Minibinder variants against the TonB C-terminal region

The target is the TonB protein C-terminal region from Spirosoma fluviale.

Target sequence: MIYIAFSNPPQQMRKAFLTVVILVSWQLSQAQPKLDTKDTVGFRNKDGIEEVLPSYTGGRQKFFITLGKTLKYPDIPVKFAPSGQVIVSFFIETDGSMSVADTDLTPLSFKRKVPQEIQEQFRRDIVKEIHRTFAAMPPWTPATYGGKPVRVKMKMPLNMLLE

Starting binder sequence: SELVRKLMAYLDSLGLQYDVHIYLRDDGSGRIKMKVDGHEREENVYIPKGKRDFDYIRETLSDILIKMIDEAEAQ

Modelled complex:
Amino acid sequence: MIYIAFSNPPQQMRKAFLTVVILVSWQLSQAQPKLDTKDTVGFRNKDGIEEVLPSYTGGRQKFFITLGKTLKYPDIPVKFAPSGQVIVSFFIETDGSMSVADTDLTPLSFKRKVPQEIQEQFRRDIVKEIHRTFAAMPPWTPATYGGKPVRVKMKMPLNMLLE
Amino acid sequence: SELVRKLMAYLDSLGLQYDVHIYLRDDGSGRIKMKVDGHEREENVYIPKGKRDFDYIRETLSDILIKMIDEAEAQ
Repeated sequence: MIYIAFSNPPQQMRKAFLTVVILVSWQLSQAQPKLDTKDTVGFRNKDGIEEVLPSYTGGRQKFFITLGKTLKYPDIPVKFAPSGQVIVSFFIETDGSMSVADTDLTPLSFKRKVPQEIQEQFRRDIVKEIHRTFAAMPPWTPATYGGKPVRVKMKMPLNMLLE
Repeated sequence: SELVRKLMAYLDSLGLQYDVHIYLRDDGSGRIKMKVDGHEREENVYIPKGKRDFDYIRETLSDILIKMIDEAEAQ
């Protein structure tokens, strides 16, 4: 029998350990979702028209968990694996579906010794996988303007977790 | 420990407070107990020795997390 256990500290305790410290500060400065089932936001603009932001069933947290479940990182030897992130820009369409608008690969970082062809193959493979993932995911509740569904553009980082 | 480090990085990137316990037998049968942001779920799993890698276990944990969220919404 094999036993594996791991936990992170409670939010209050993480604040108490600020002197441990650069890594903790980095984590606290990033917007990270909580386990939350409701995340609908609406307001009236200066013309009195109601604007409602897009929402995901189960909240933003379920969106990120569903993304993490659906995404398959490209197969690459660990010694060649990149670090960093890809910036994904995508539309939430009027029917709630997602379409990829752009993938910014510039924040990816390969070690200098990694052959250029392997780097370019990984770049092609991660872009293909991002498109597949977003097409396979359940839809959003779309944004509305004056009660009418409207298309919106979203931007998010996708961190590399390959080592 | 590299597996654990990667799993913790994944769950941290989701902004979760977690306490995860994974028990695996040699035949691949096992249990996962998850406590996440005050919610708790325990589940029987099948993780054979050839599948004890980051991708498979991340998918398994994500399945449990989705079930925990879905249970919270069903009220």

All structures and binding effects here are computed rather than measured, and may be mistaken.

The first variant makes Leu14→Gly in the binder's first helix. The starting design has no reliable placement on the target, so the leucine's contacts are unknown. The change is predicted to disfavor binding. The variant cannot be placed either, though glycine may loosen the helix.

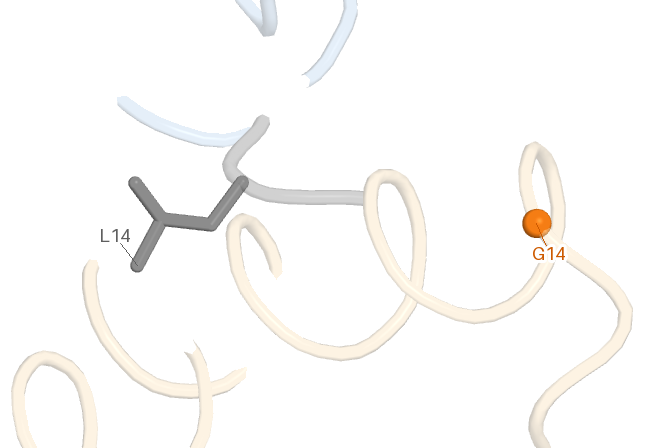
Leu14→Gly, with the old binder laid onto the new pose, the old side chain gray and the new residue orange; target residues, blue elsewhere, are too distant to draw. Each close-up shows one of several predicted models, with close polar atoms joined by dashes; the description keeps to bonds found in a majority of the models.

Gly15→Thr alters the adjoining binder loop, also without known contacts. Introduced into the parent sequence, it produces a predicted loss in binding. The pose stays uncertain; the loop may need a backbone shape that threonine adopts poorly.

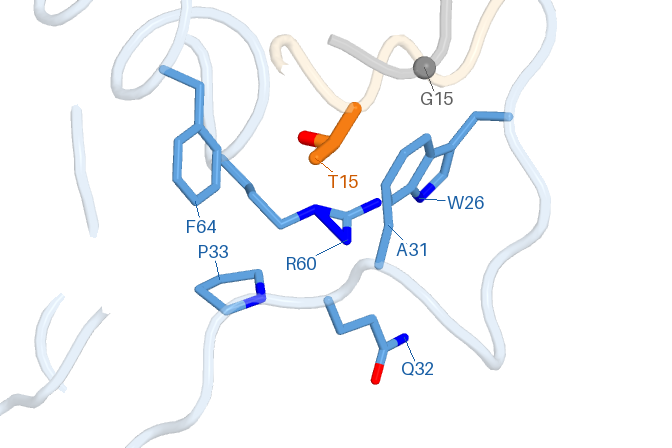
Gly15→Thr with target Trp26, Ala31, Gln32, Pro33, Arg60 and Phe64.

Leu11→Asn in the first helix comes with His21→Val in the first strand, and neither old residue has an assigned partner. Predicted affinity turns out lower. No dependable pose emerges to explain the loss, and the starting design remains the parent sequence.

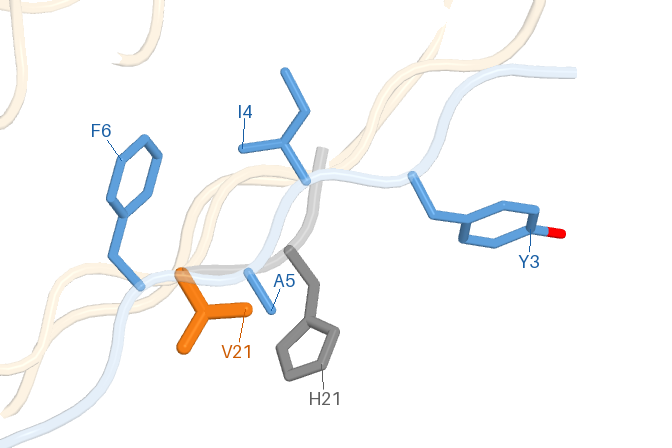
His21→Val with target Tyr3, Ile4, Ala5 and Phe6.

Lys6→Arg in the first helix and Glu73→Thr in the second also replace residues of unknown contacts. The computed consequence is strengthened binding, and both enter the parent sequence. The binder now has a defined pose, with its Arg6 hydrogen bonding to the backbone of target Leu161 and resting against target Leu162 and Glu163. Binder Thr73 makes no consistent contact. Arginine suits the target's acidic chain end, but this variant cannot separate the two changes.

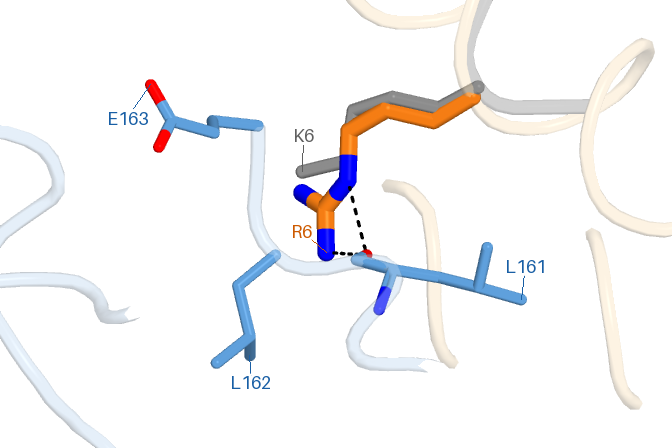
Lys6→Arg with target Leu161, Leu162 and Glu163.

Asp19→Pro replaces a strand residue touching target Ser7, while Phe54→Tyr replaces a second-helix residue lying against target Tyr73 and Leu161. Together they are predicted to strongly disfavor binding, and the pose becomes uncertain. Proline lacks a backbone NH and may distort the strand, or the added hydroxyl may fit poorly in a nonpolar contact.

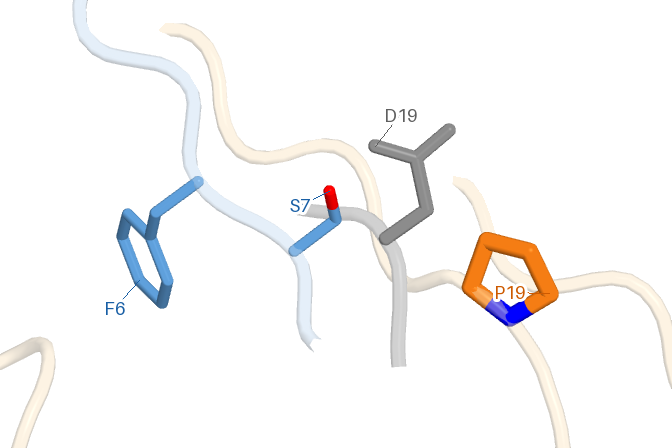
Asp19→Pro laid onto the earlier pose, with target Phe6 and Ser7.

Leu7→Phe enlarges a first-helix residue that meets target Phe6. It produces a large loss in modelled binding. The binder no longer settles in a clear position, perhaps because the rigid ring cannot fit where leucine does.

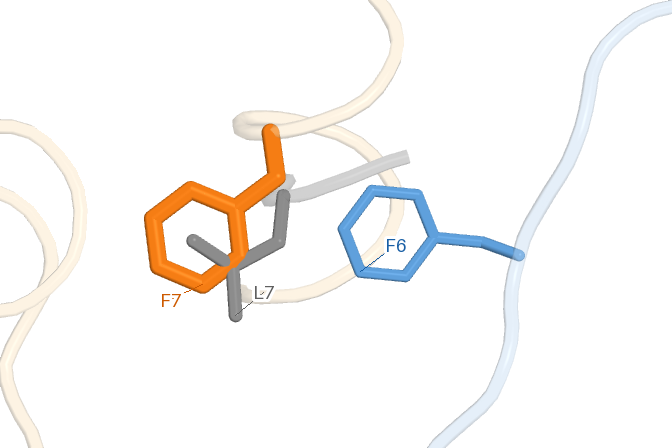
Leu7→Phe with target Phe6.

Arg58→Lys changes a second-helix residue that hydrogen bonds to the backbone of target Gly68 and Leu71 and leans on target Tyr73. Predicted affinity turns out much higher, and the change is carried forward. Lysine keeps the backbone bonds but drops the tyrosine contact. The contacts alone do not explain the gain, although the compact amino group may fit the backbone carbonyls better.

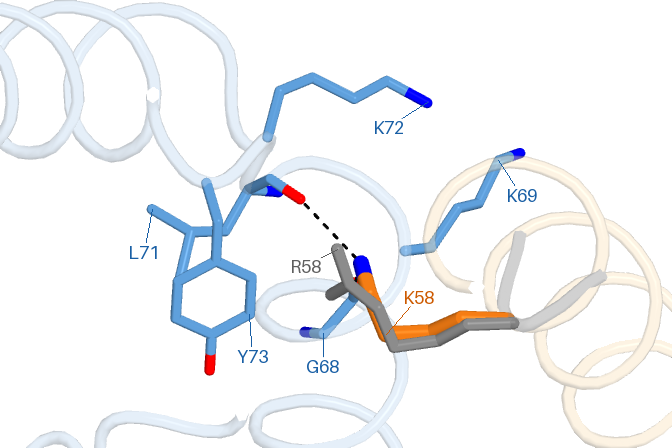
Arg58→Lys with target Gly68, Lys69, Leu71, Lys72 and Tyr73.

Leu7→Arg and Leu11→Phe replace first-helix leucines that both touch target Phe6. The expected consequence is greatly weakened binding, with no trustworthy pose. Charge or extra bulk probably disrupts this hydrophobic patch, though either change could be responsible.

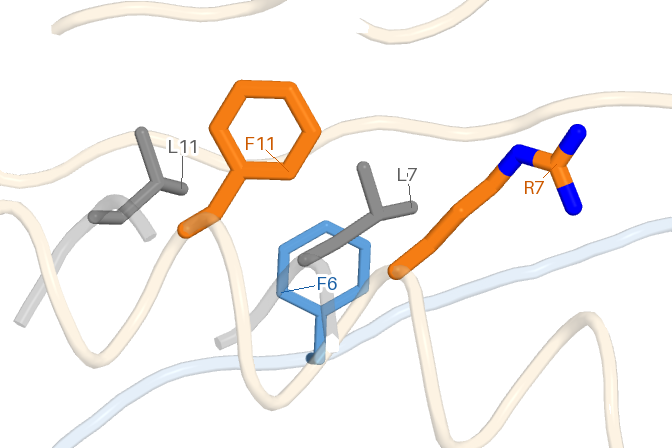
Leu7→Arg and Leu11→Phe laid onto the earlier pose, with target Phe6.

Glu59→Lys reverses the charge of a second-helix residue that forms a salt bridge with target Lys72 and touches target Lys69. The change strongly disfavors binding in the prediction. The variant cannot be placed reliably, plausibly because attraction to these lysines becomes repulsion.

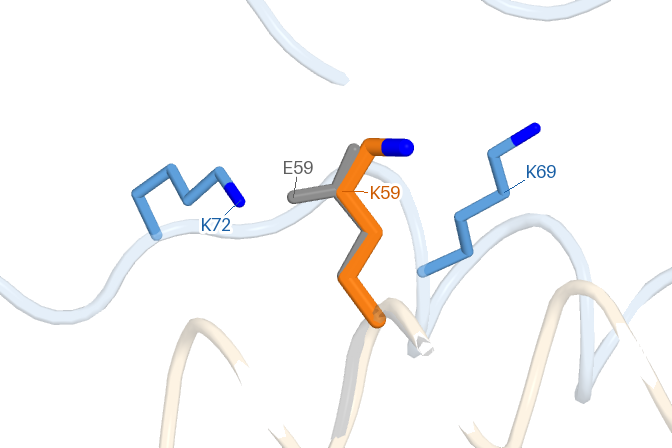
Glu59→Lys laid onto the earlier pose, with target Lys69 and Lys72.

Leu65→Tyr, farther along the binder's second helix, replaces a contact with target Ile65. It produces a large predicted loss in binding. The tyrosine still meets that isoleucine and also touches and hydrogen bonds to target Gln61, while binder Tyr10 and Ser62 gain contact with target Ile65. These additions do not explain the loss; the larger ring may disturb how the helices fit together.

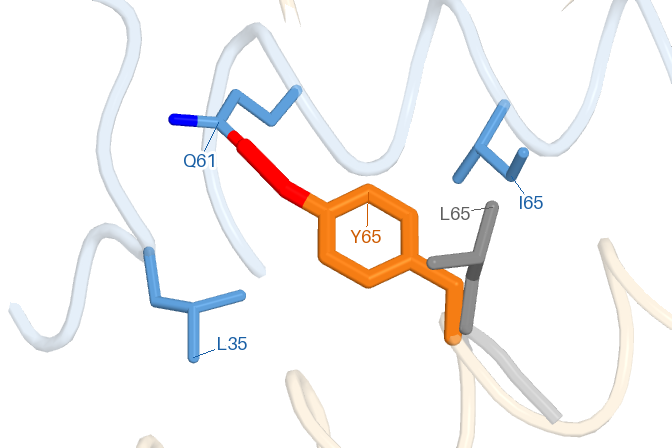
Leu65→Tyr with target Leu35, Gln61 and Ile65.

Ile66→Val shortens the neighboring binder residue, which also sits against target Ile65. Computed affinity turns out much lower. Valine only grazes target Lys62, Ile65 and Thr66, suggesting that close packing here needs the reach of isoleucine.

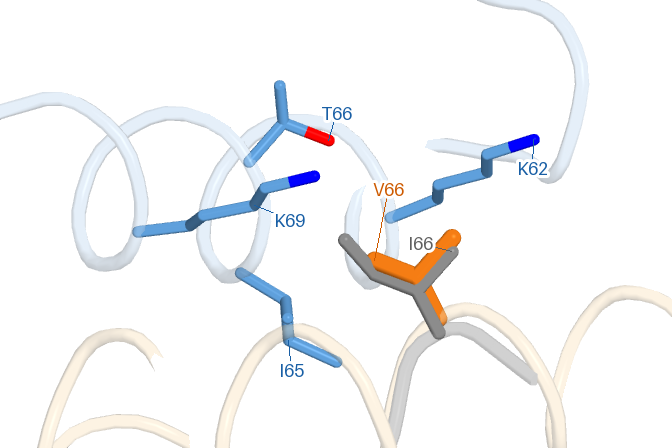
Ile66→Val with target Lys62, Ile65, Thr66 and Lys69.

Lys58→Ile removes the binder amino group bonded to the backbone of target Gly68 and Leu71. The predicted consequence is sharply weakened binding. No clear pose remains, consistent with a side chain that cannot donate hydrogen bonds to those carbonyls.

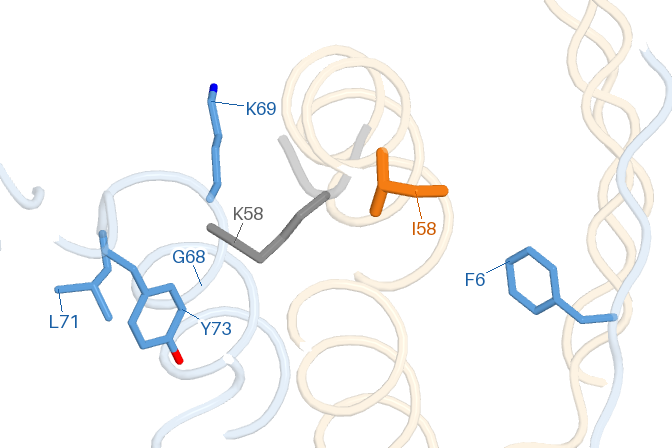
Lys58→Ile laid onto the earlier pose, with target Phe6, Gly68, Lys69, Leu71 and Tyr73.

Tyr23→Trp changes a strand residue lying on target Tyr3, and Asp26→Phe changes a loop residue that just brushes target Met1. The pair has a roughly neutral influence on predicted binding and is not kept. Tryptophan retains the contact with target Tyr3, while phenylalanine finds no lasting partner. The strand position seems to accept either aromatic ring, and the loop position appears peripheral.

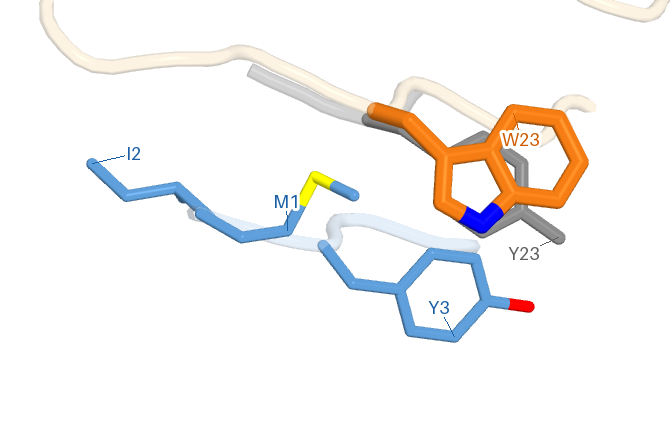
Tyr23→Trp with target Met1, Ile2 and Tyr3.

Arg6→Lys restores the binder's original residue where arginine bonds to the backbone of target Leu161 and touches target Leu162 and Glu163. It produces a loss in computed binding, so arginine stays. Lysine contacts target Leu162 and bonds to its backbone, but misses the flanking residues. This isolates a benefit of arginine, probably from its longer reach and broader charged group.

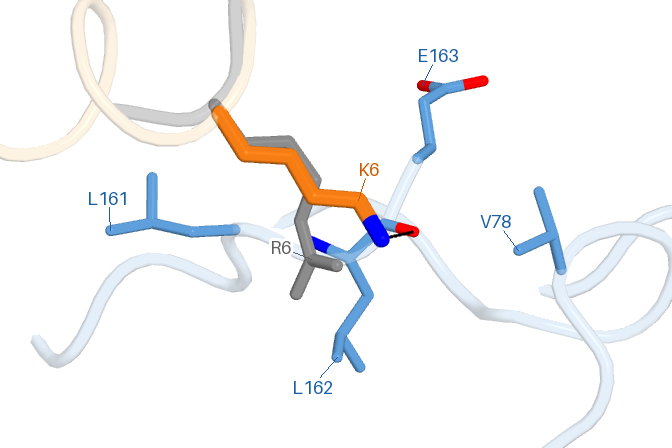
Arg6→Lys with target Val78, Leu161, Leu162 and Glu163.

Asp55→Tyr and Ile66→Thr change second-helix residues that touch target Lys72 and Ile65, respectively. Predicted affinity turns out far lower, and the pose is unresolved. Threonine is as short as the valine tried earlier and more polar, so lost packing is plausible, but the bulky tyrosine may also contribute.

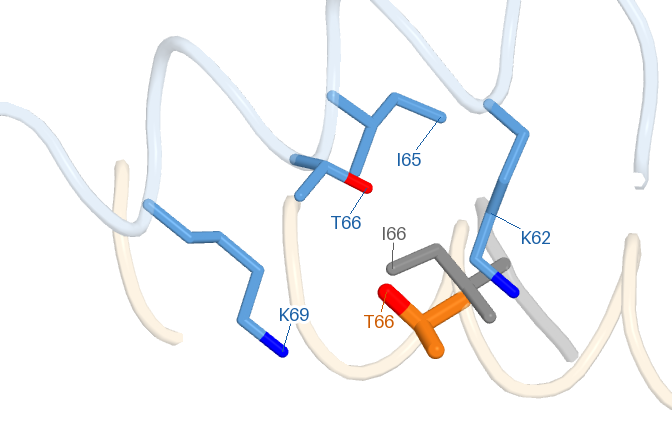
Ile66→Thr with target Lys62, Ile65, Thr66 and Lys69.

Arg52→Met removes the charge from a binder loop residue in faint contact with target Ile2. The modelled consequence is much weaker binding. Methionine settles against target Ile4, while binder Arg6 loses contact with target Glu163. A shift in the binder's seating may be involved, but the contacts give no clear cause.

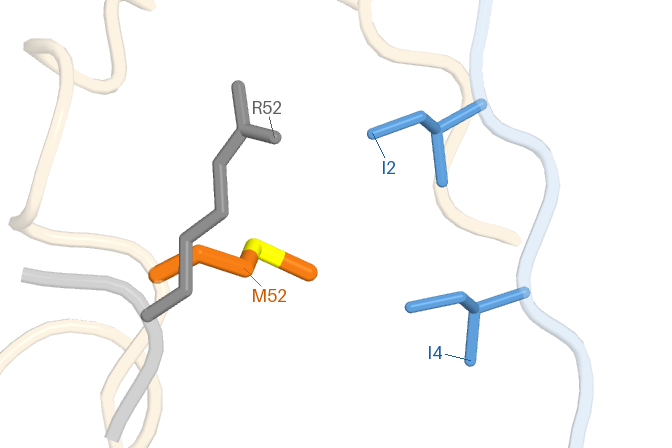
Arg52→Met with target Ile2 and Ile4.

Asp55→Asn swaps an acid for an amide where the second helix meets target Lys72. The change is predicted to strongly favor binding and is kept. Asparagine retains that contact and adds a hydrogen bond to the backbone of target Tyr73, a residue that binder Lys58 now touches too. Binder Arg6 moves its backbone bond from target Leu161 to Leu162 and leaves target Glu163, while binder Glu59 parts from target Lys69. The gain may arise because an amide can donate a hydrogen bond, which charged aspartate cannot.

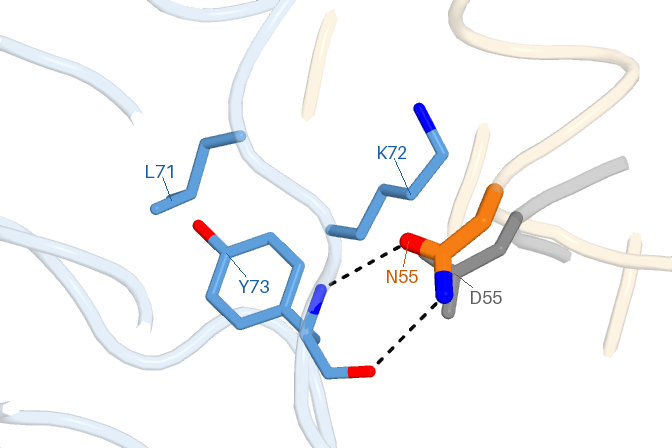
Asp55→Asn with target Leu71, Lys72 and Tyr73.

The best design carries Lys6→Arg, Asp55→Asn, Arg58→Lys and Glu73→Thr. It is predicted to bind far better than the start, through a confidently modelled interface.

Final binder sequence: SELVRRLMAYLDSLGLQYDVHIYLRDDGSGRIKMKVDGHEREENVYIPKGKRDFNYIKETLSDILIKMIDEATAQ

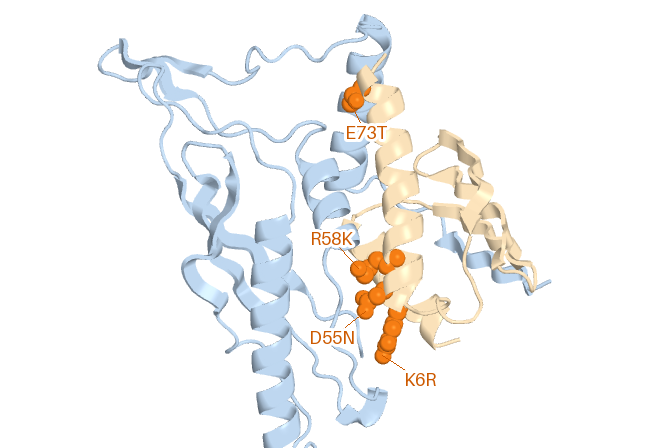
The final complex, with the target pale blue, the binder pale orange and the changed side chains as orange spheres.

The predictions favor a binder that pairs a strand with the target's N-terminal segment, using the backbones of binder Tyr18, Val20, Ile22 and Leu24 against target Asn8, Phe6, Ile4 and Ile2. Beside this strand, they favor leucine at binder position 7 against target Phe6, and appear to tolerate either tyrosine or tryptophan at position 23. Binder Leu65 and Ile66 supply aliphatic side chains of suitable size for target Ile65.

The favored polar side chains reach exposed target backbone: arginine at binder position 6, asparagine at 55 and lysine at 58. Acidic binder residues Glu59, Asp63 and Asp70 pair with target Lys72, Lys69 and Lys62, though only the first pairing is probed by a variant. On the binder, the predictions argue against larger rings at positions 7 and 65, a shorter side chain at 66, isoleucine at 58, positive charge at 59 and methionine at 52. Proline in the pairing strand is also suspect, although it appears only alongside another change.